User: The target is 5-formyltetrahydrofolate cyclo-ligase from Actinomycetes.

Target sequence: MTFHDIDGKDAWRRRVLHVRKQQTIDDRDRASWRIADHIGKVARPGQAVAAYVPMDSEPGSVAMLDALVDAGVQVLLPFTVVNSPLSWALYTGPADLSPAAFGLREPTGPDLGPGGLARADAIIVPALAVDCRGVRLGRGAGYYDRSLAMVDGDVPLIAVVNDAELVDALPDEPHDIRMTHALTPSGGLQALVPAEFVGSRT

Starting minibinder: MRKQTKKEKFKIWIKHQGQEELVDENGEFTEKMQEILDNAPEDKSVEEIFEDAGVDLDLEDEDVQKDLKEFLEEEKEARKQ

Co-folded model of the target and the binder:
């Protein structure tokens, strides 16, 4: 079923990434500041949040990670291990990130292994777009989807997107993990209606 | 160890560029990328190489251009072995 939608997803990805490339540095900084202003609401002090290291073109920035740390939240960041599921490292501040090739930044804090994700009380997920039903458009590599499939169904899954990237509908696949929330610069943290509730809403 | 190879980092970066023409959904180089790796002229810049292949990469950062040039040279040498 889902394979006939692959070209639709790829066209969506190209369009979103094209628009993101055209943002000025000031536009990106403004969005990142607003996201960081909202992000402290996703968890309480003493809780743990799994997040990600945003690329320069992605909404958000290290500022959202630092806002969580400043709020007393434990922050977990993913990194790739050859032939393994994603591992998770503790992030306590900018000294726990190191520059890498191609403008990437890698977590260098204590390694909690793939099992570290089980600590998370909420998960902030990178996304190109998300719709009102929680369908997430990712970059297509699938590495987040595999990790998310192992997470307790009660844990909030929060897609961080630009205002225009919270859309009415996206192509979906049967095995896609649905987001429970979106976080946008202007709208802040917003609950979504999971796809399985479509028939119960008018 | 946490250390990723430069090849793995390149694939991650390409996915952030939205270039599915170069890296497929399984994380493998496409035929188009293989042709670039095999045939990239030594006397052209990385910008020219990818422009000639019809690929739009964000190469404003000189450090990214340097990393990409080094990656292409390393892959070309490794493929001779």
């Amino acid at each position: 079923m889902t394979f006939h939608d692959i070209d639709g997803k790829d066209a969506w990805r190209r369009r979103v990434l094209h628009v993101r490339k055209q943002q000025t540095i000031d536009d990106r900084d403004r969005a990142s500041w607003r996201i960081a202003d909202h992000i402290g609401k996703v968890a309480r002090p003493g809780q743990a949040v799994a997040a990600y290291v945003p690329m320069d073109s992605e909404p958000g920035s290290v500022a959202m990670l630092d806002a969580l740390v400043d709020a007393g939240v434990q922050v977990l960041l993913p990194f790739t291990v050859v032939n393994s599921p994603l591992s998770w490292a503790l992030y306590t501040g900018p000294a726990d990130l190191s520059p890498a090739a191609f403008g990437l930044r890698e977590p260098t804090g204590p390694d909690l292994g793939p099992g570290g994700l089980a600590r998370a009380d909420a998960i902030i997920v990178p996304a190109l777009a998300v719709d009102c039903r929680g369908v997430r458009l990712g970059r297509g590599a699938g590495y987040y989807d595999r990790s998310l499939a192992m997470v307790d169904g009660d844990v909030p899954l929060i897609a961080v997107v630009n205002d225009a990237e919270l859309v009415d509908a996206l192509p979906d696949e049967p095995h896609d993990i649905r987001m429970t929330h979106a976080l946008t610069p202007s709208g802040g943290l917003q609950a979504l209606v999971p796809a399985e509730f479509v028939g119960s809403r008018t | 160890m946490r250390k990723q190879t430069k090849k793995e980092k390149f694939k991650i970066w390409i996915k952030h560029q939205g270039q599915e023409e170069l890296v497929d959904e399984n994380g493998e180089f496409t035929e188009k990328m293989q042709e670039i790796l095999d045939n990239a002229p030594e006397d052209k810049s990385v910008e020219e190489i990818f422009e000639d292949a019809g690929v739009d990469l964000d190469l404003e950062d000189e450090d990214v251009q340097k990393d990409l040039k080094e990656f292409l040279e390393e892959e070309k040498e490794a493929r001779k072995q």

Every structure and outcome here is a computed prediction, not a laboratory measurement.

The first design edits the binder from F to Y at position 10 and K to S at position 15, both in helix 1. F10 rests against target F102, and K15 grazes target G140. Is it predicted to bind less well than the reference, our best design so far?

Reply: Yes, less well. No reliable pose emerges, so neither edit can be singled out, and the start remains the reference.

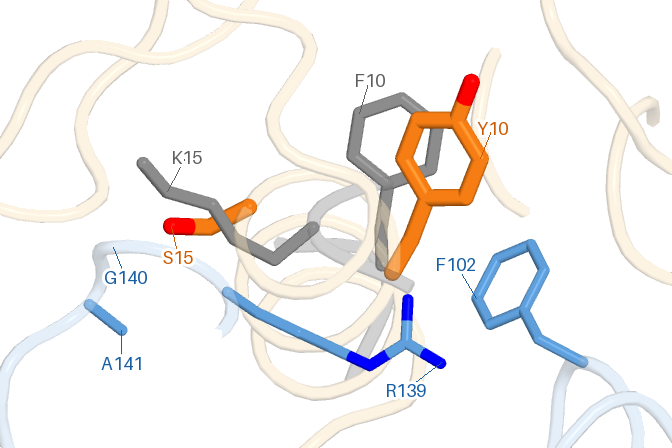
Edits at 10 and 15 overlaid on the reference pose near target F102 and G140, with old side chains gray, new ones orange and target residues blue. Each close-up shows one of several predicted models, with close polar atoms joined by dashes; the description keeps to bonds found in a majority of the models.

User: What would you expect from E to F at position 25? This binder loop residue has no consistent target contact.

Reply: It is predicted to weaken binding a great deal. The placement becomes uncertain, which the contacts don't explain.

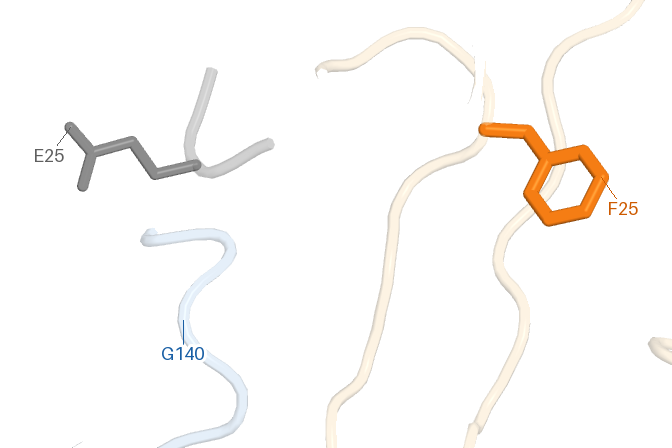
E to F at position 25, overlaid on the reference pose, with target G140.

User: Suppose we have R to L at position 2 and F to T at position 10. In the binder's opening loop, R2 touches target F79 and T108 and hydrogen-bonds to the target backbone from P107 to G109. F10 meets target F102. Would the modelled binder be poorer?

Reply: Yes, poorer, with no dependable pose. Leucine cannot make arginine's side-chain hydrogen bonds, and threonine offers less nonpolar surface than phenylalanine, so either could contribute.

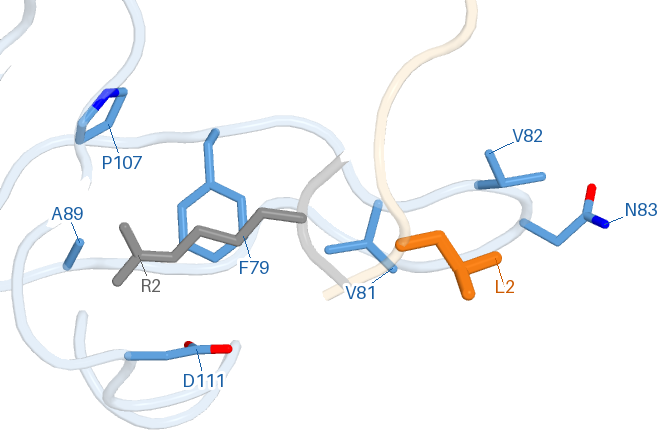
R to L at position 2, overlaid on the reference pose near target F79 and P107.

User: Take Q to K at position 4, where the binder's loop brushes target T80 and E106. Is predicted binding worse?

Reply: No, it is better, and this becomes the reference. Binder K4 lies against target T80, hydrogen-bonds to its backbone and forms a salt bridge with target E106. A long, positively charged side chain seems to suit a spot offering both a backbone carbonyl and an acid.

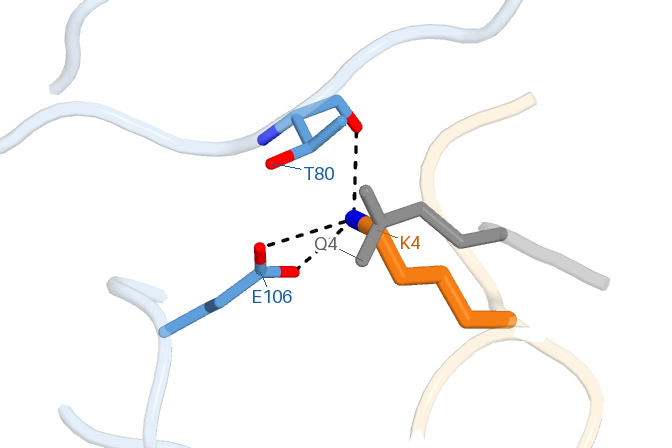
Q to K at position 4, with target T80 and E106.

User: Binder W13, in helix 1, presses against target F102 and hydrogen-bonds to its backbone. Does W to E at position 13 cost any predicted binding?

Reply: Yes, a great deal, and the model cannot settle on a pose. Glutamate lacks tryptophan's broad ring and hydrogen-bond donor, and likely puts a charge into a nonpolar contact.

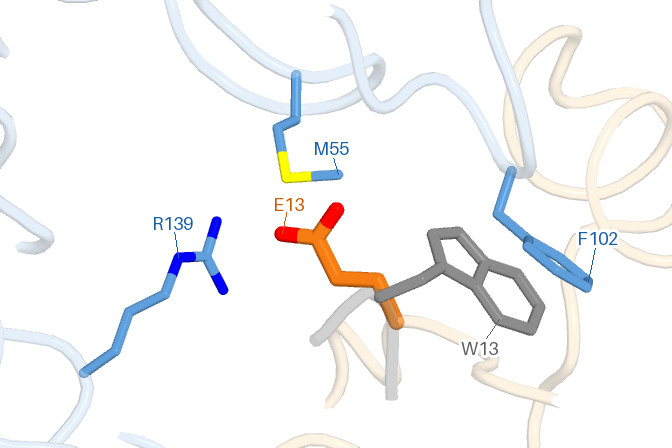
W to E at position 13, overlaid on the reference pose, with target M55, F102 and R139.

User: Consider R to K at position 2 with K to Q at position 4. Binder R2 contacts target F79 and the P107 to G109 stretch, while K4 holds target T80 and E106. Should predicted binding rise or fall?

Reply: Fall, most likely. Binder K2 only skims target V81, and Q4 still hydrogen-bonds to target T80 but has no salt bridge. The pose moves: binder K9 now pairs with target E106, and W13 loses its backbone bond. Undoing the earlier gain plausibly matters, though position 2 may share the blame.

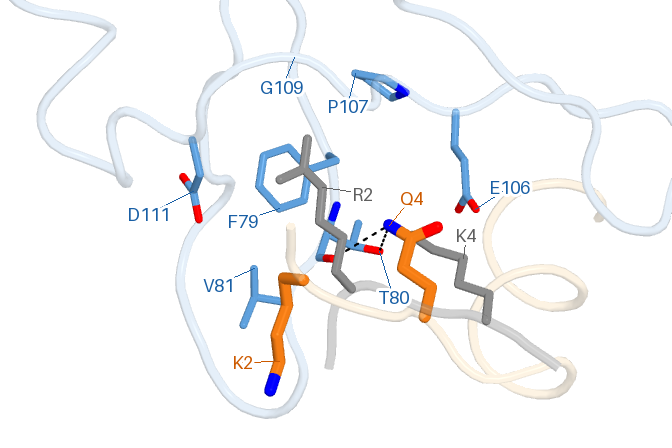
Edits at 2 and 4, with target F79, T80, V81 and E106.

User: In helix 4, binder D67 touches target F102 and hydrogen-bonds to its backbone. With D to I at position 67, is the design predicted to bind less well?

Reply: Yes, far less well, with no trustworthy pose. Isoleucine cannot accept a hydrogen bond, so it may leave a target backbone NH without a partner.

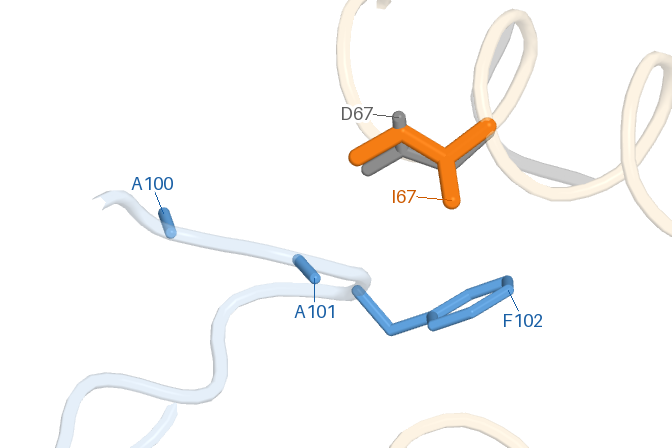
D to I at position 67, overlaid on the reference pose, with target A100, A101 and F102.

User: What would you expect from K to R at position 6 with F to Y at position 71? These binder residues, in helices 1 and 4, both lean on target F102.

Reply: Little change in predicted binding, so the reference stays. Binder Y71 keeps its contact, R6 retains only a glancing one, and H16 picks up target L104. Both edits preserve the general chemistry, though opposing effects could also cancel.

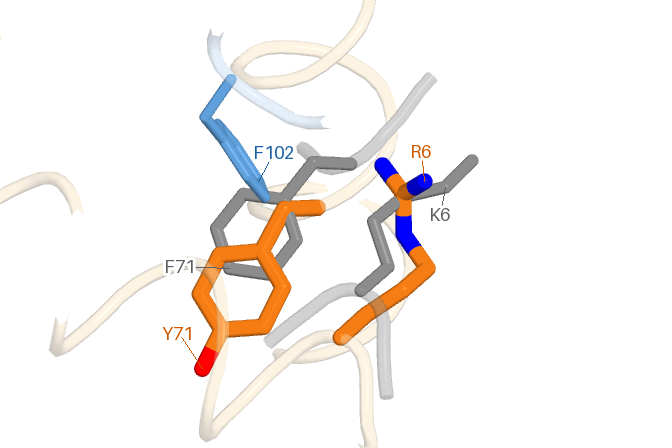
Edits at 6 and 71, with target F102.

User: Suppose the only edit is R to M at position 2, where the binder meets target F79 and T108 and bonds to the backbone of P107 and G109. Would the modelled binder be poorer?

Reply: Yes, much poorer, and its position is unresolved. Leucine, lysine and methionine here have all appeared in weaker predictions, suggesting that arginine's flat group of hydrogen-bond donors matters in this reference.

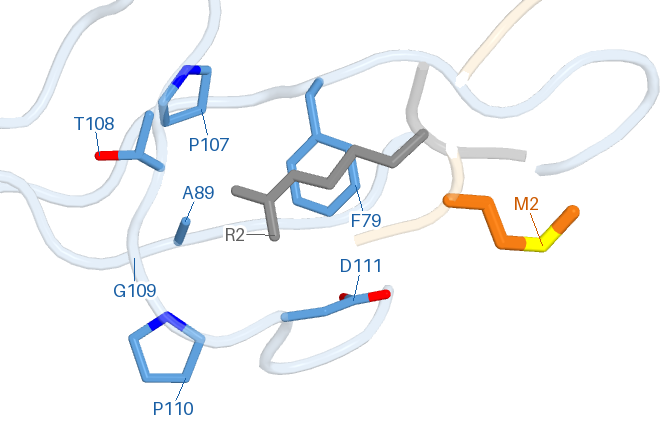
R to M at position 2, with target F79, P107, T108 and G109.

User: Binder D58, in a loop, lightly touches target S57. Is D to L at position 58 worse in the prediction?

Reply: No, it is about equivalent, and is not kept. In a shifted pose, binder L58 settles against target L17 and binder E47 pairs with target K21, while R2 loses several contacts. The gains and losses may balance.

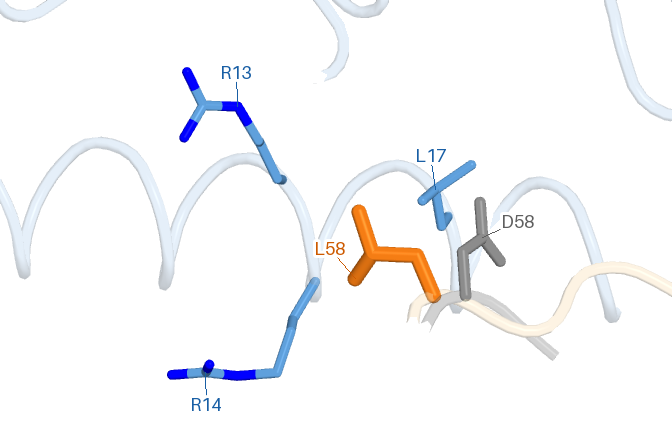
D to L at position 58, with the old binder overlaid on the new pose near target R13, R14 and L17.

User: Binder V64, in helix 4, sits against target F102. Does V to F at position 64 cost any predicted binding?

Reply: Yes, binding is predicted to drop. Binder F64 still reaches target F102, but the pose shifts. Binder K9 loses that ring, W13 its backbone bond and H16 its contact with target M55, despite a new salt bridge from binder D58 to target R139. The larger side chain probably crowds the space around F102.

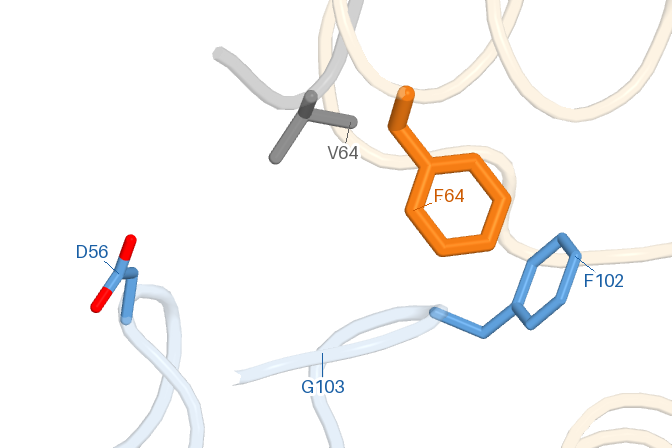
V to F at position 64, with target D56, F102 and G103.

User: Consider K to N at position 9 and K to H at position 15, both in the binder's helix 1. K9 touches target F102, and K15 grazes target R139 and A141. Would you expect binding to rise or fall?

Reply: It is predicted to rise by a lot, making this the reference. Binder N9 lies against target L104 and hydrogen-bonds to E106. Binder H15 nestles against target A141 and Y143, hydrogen-bonding to the tyrosine. Binder K4 also gains target F79, and D67 gains target A101, although R2 lets go of the P107 to G109 stretch. Compact polar side chains may fit these spots better than flexible lysines, but the credit cannot be divided between the edits.

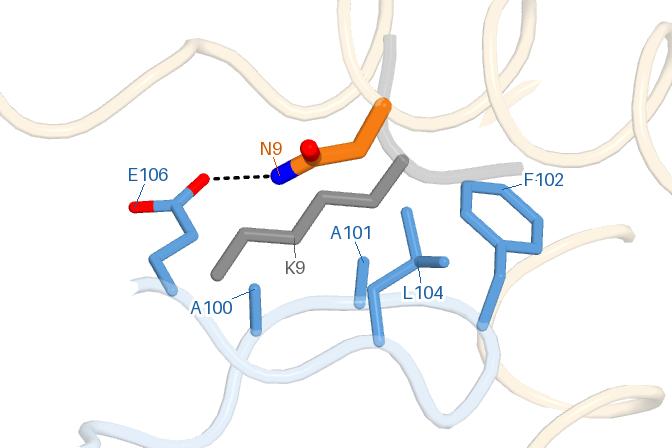
K to N at position 9, with target F102, L104 and E106.

User: Binder F71 now only brushes target F102. With F to Y at position 71 alone, is the design predicted to bind less well?

Reply: Yes, far less well. Binder Y71 makes fuller contact with target F102, yet K4 loses target F79 and H15 loses its bond to target Y143. This edit was tolerated alongside arginine at position 6 in the earlier reference, so its effect appears to depend on the surrounding sequence.

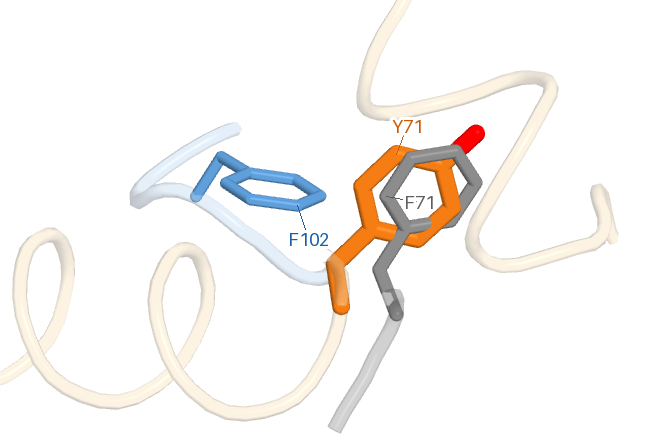
F to Y at position 71, with target F102.

User: What would you expect from Q to V at position 17 with D to F at position 67? Binder Q17, in helix 1, skims target L17. Binder D67 touches target A101 and F102 and bonds to the latter's backbone.

Reply: Binding is predicted to be much weaker, with no convincing pose. As with isoleucine, losing the hydrogen-bond acceptor at 67 is a likely cause, though the valine may contribute.

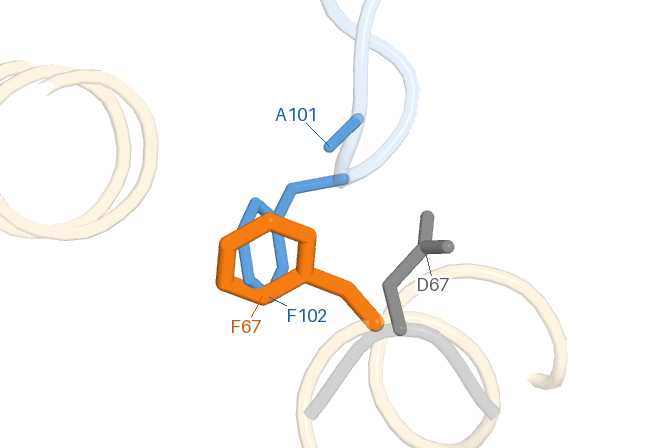
D to F at position 67, overlaid on the reference pose, with target A101 and F102.

User: Suppose we have N to R at position 26, a binder loop residue just reaching target V82 and N83. Would the modelled binder be poorer?

Reply: Yes, much poorer. Binder R26 finds no lasting partner. R2 recovers target P107 to G109, but K4 loses packing against target F79 and E106, and H15 loses its bond to target Y143. Why these changes spread so far is unclear.

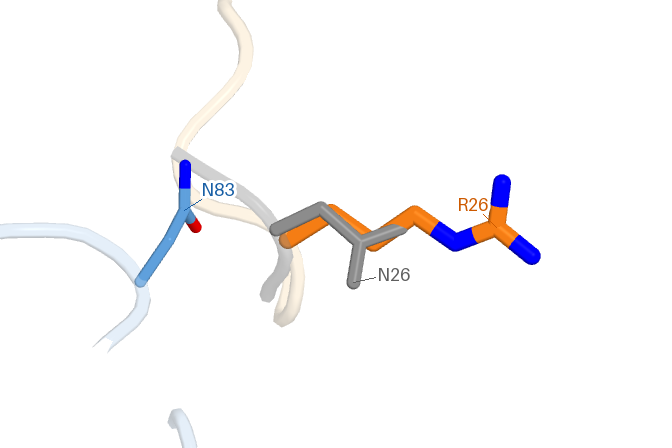
N to R at position 26, with target N83.

User: Binder K11, in helix 1, has faint contact with target V82 and Y143. Is K to L at position 11 worse in the prediction?

Reply: Yes, far worse. Binder L11 makes no stable contact, and the same K4 and H15 interactions disappear, despite gains such as binder E8 meeting target V82. Lysine may help seat the helix indirectly.

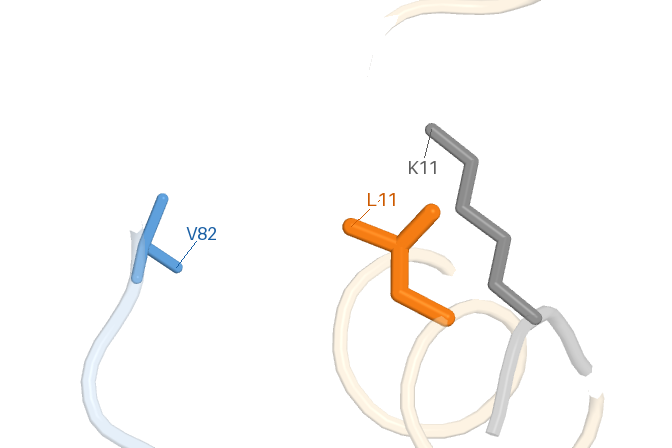
K to L at position 11, with target V82.

User: Take H to F at position 16 with D to S at position 58. Binder H16, in helix 1, rests on target M55 and R139, while D58 grazes target K21. Does this cost any predicted binding?

Reply: Yes, a great deal. The pose shifts, with binder F16 meeting target Y143 and making a backbone-to-backbone bond with G140. Binder S58 bonds to target K21, and E51 and D56 form salt bridges with target R14. However, binder K4 loses target F79, and H15 loses target A141 and its Y143 bond. Phenylalanine may displace its histidine neighbor, but the two edits are not separated.

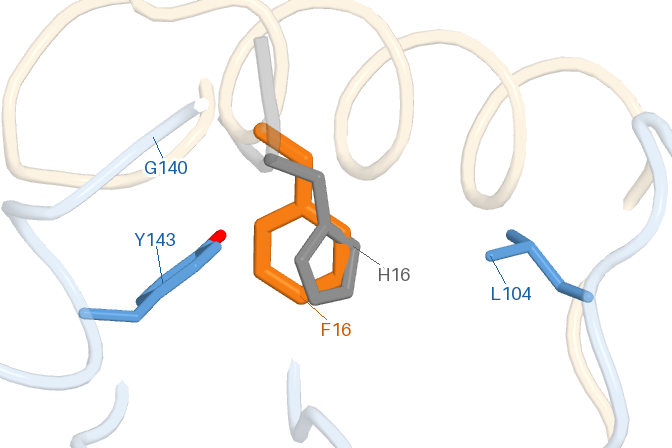
H to F at position 16, with the old binder overlaid on the new pose near target L104, G140 and Y143.

User: Which design comes out best, and what does this target want?

Reply: The best carries Q to K at position 4, K to N at position 9 and K to H at position 15. It is predicted to bind far better than the start, with a confidently modelled interface.

Final sequence: MRKKTKKENFKIWIHHQGQEELVDENGEFTEKMQEILDNAPEDKSVEEIFEDAGVDLDLEDEDVQKDLKEFLEEEKEARKQ

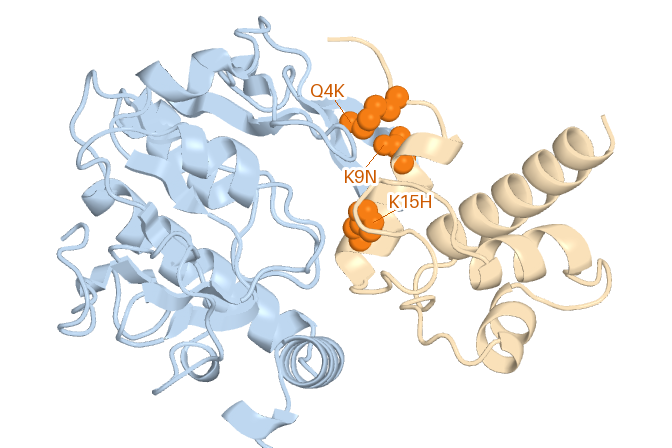
The final complex, with the target pale blue, the binder pale orange and the side chains that differ from the start as orange spheres.

The predictions favor enclosing target F102 with binder K6, F10, W13, V64 and L68, keeping a large aromatic at 13 and a small nonpolar side chain at 64, while binder D67 accepts a hydrogen bond from the target backbone. They also favor lysine at binder position 4 for target T80 and E106, and, as a pair, asparagine at 9 for target L104 and E106 with histidine at 15 for target A141 and Y143. Binder M1, I12 and H16 add packing, and binder D56 pairs with target K21.

They disfavor charge at binder position 13, bulk at 64, nonpolar residues at 67 and, in the final sequence, tyrosine at 71. Replacing R2 fares poorly in the earlier references, although it has no firm contact in the final pose. Even binder E25, N26 and K11, with little or no target contact, prove sensitive. Above all, the predictions favor preserving the hold on target F102 and the K4 and H15 contacts over adding new contacts elsewhere.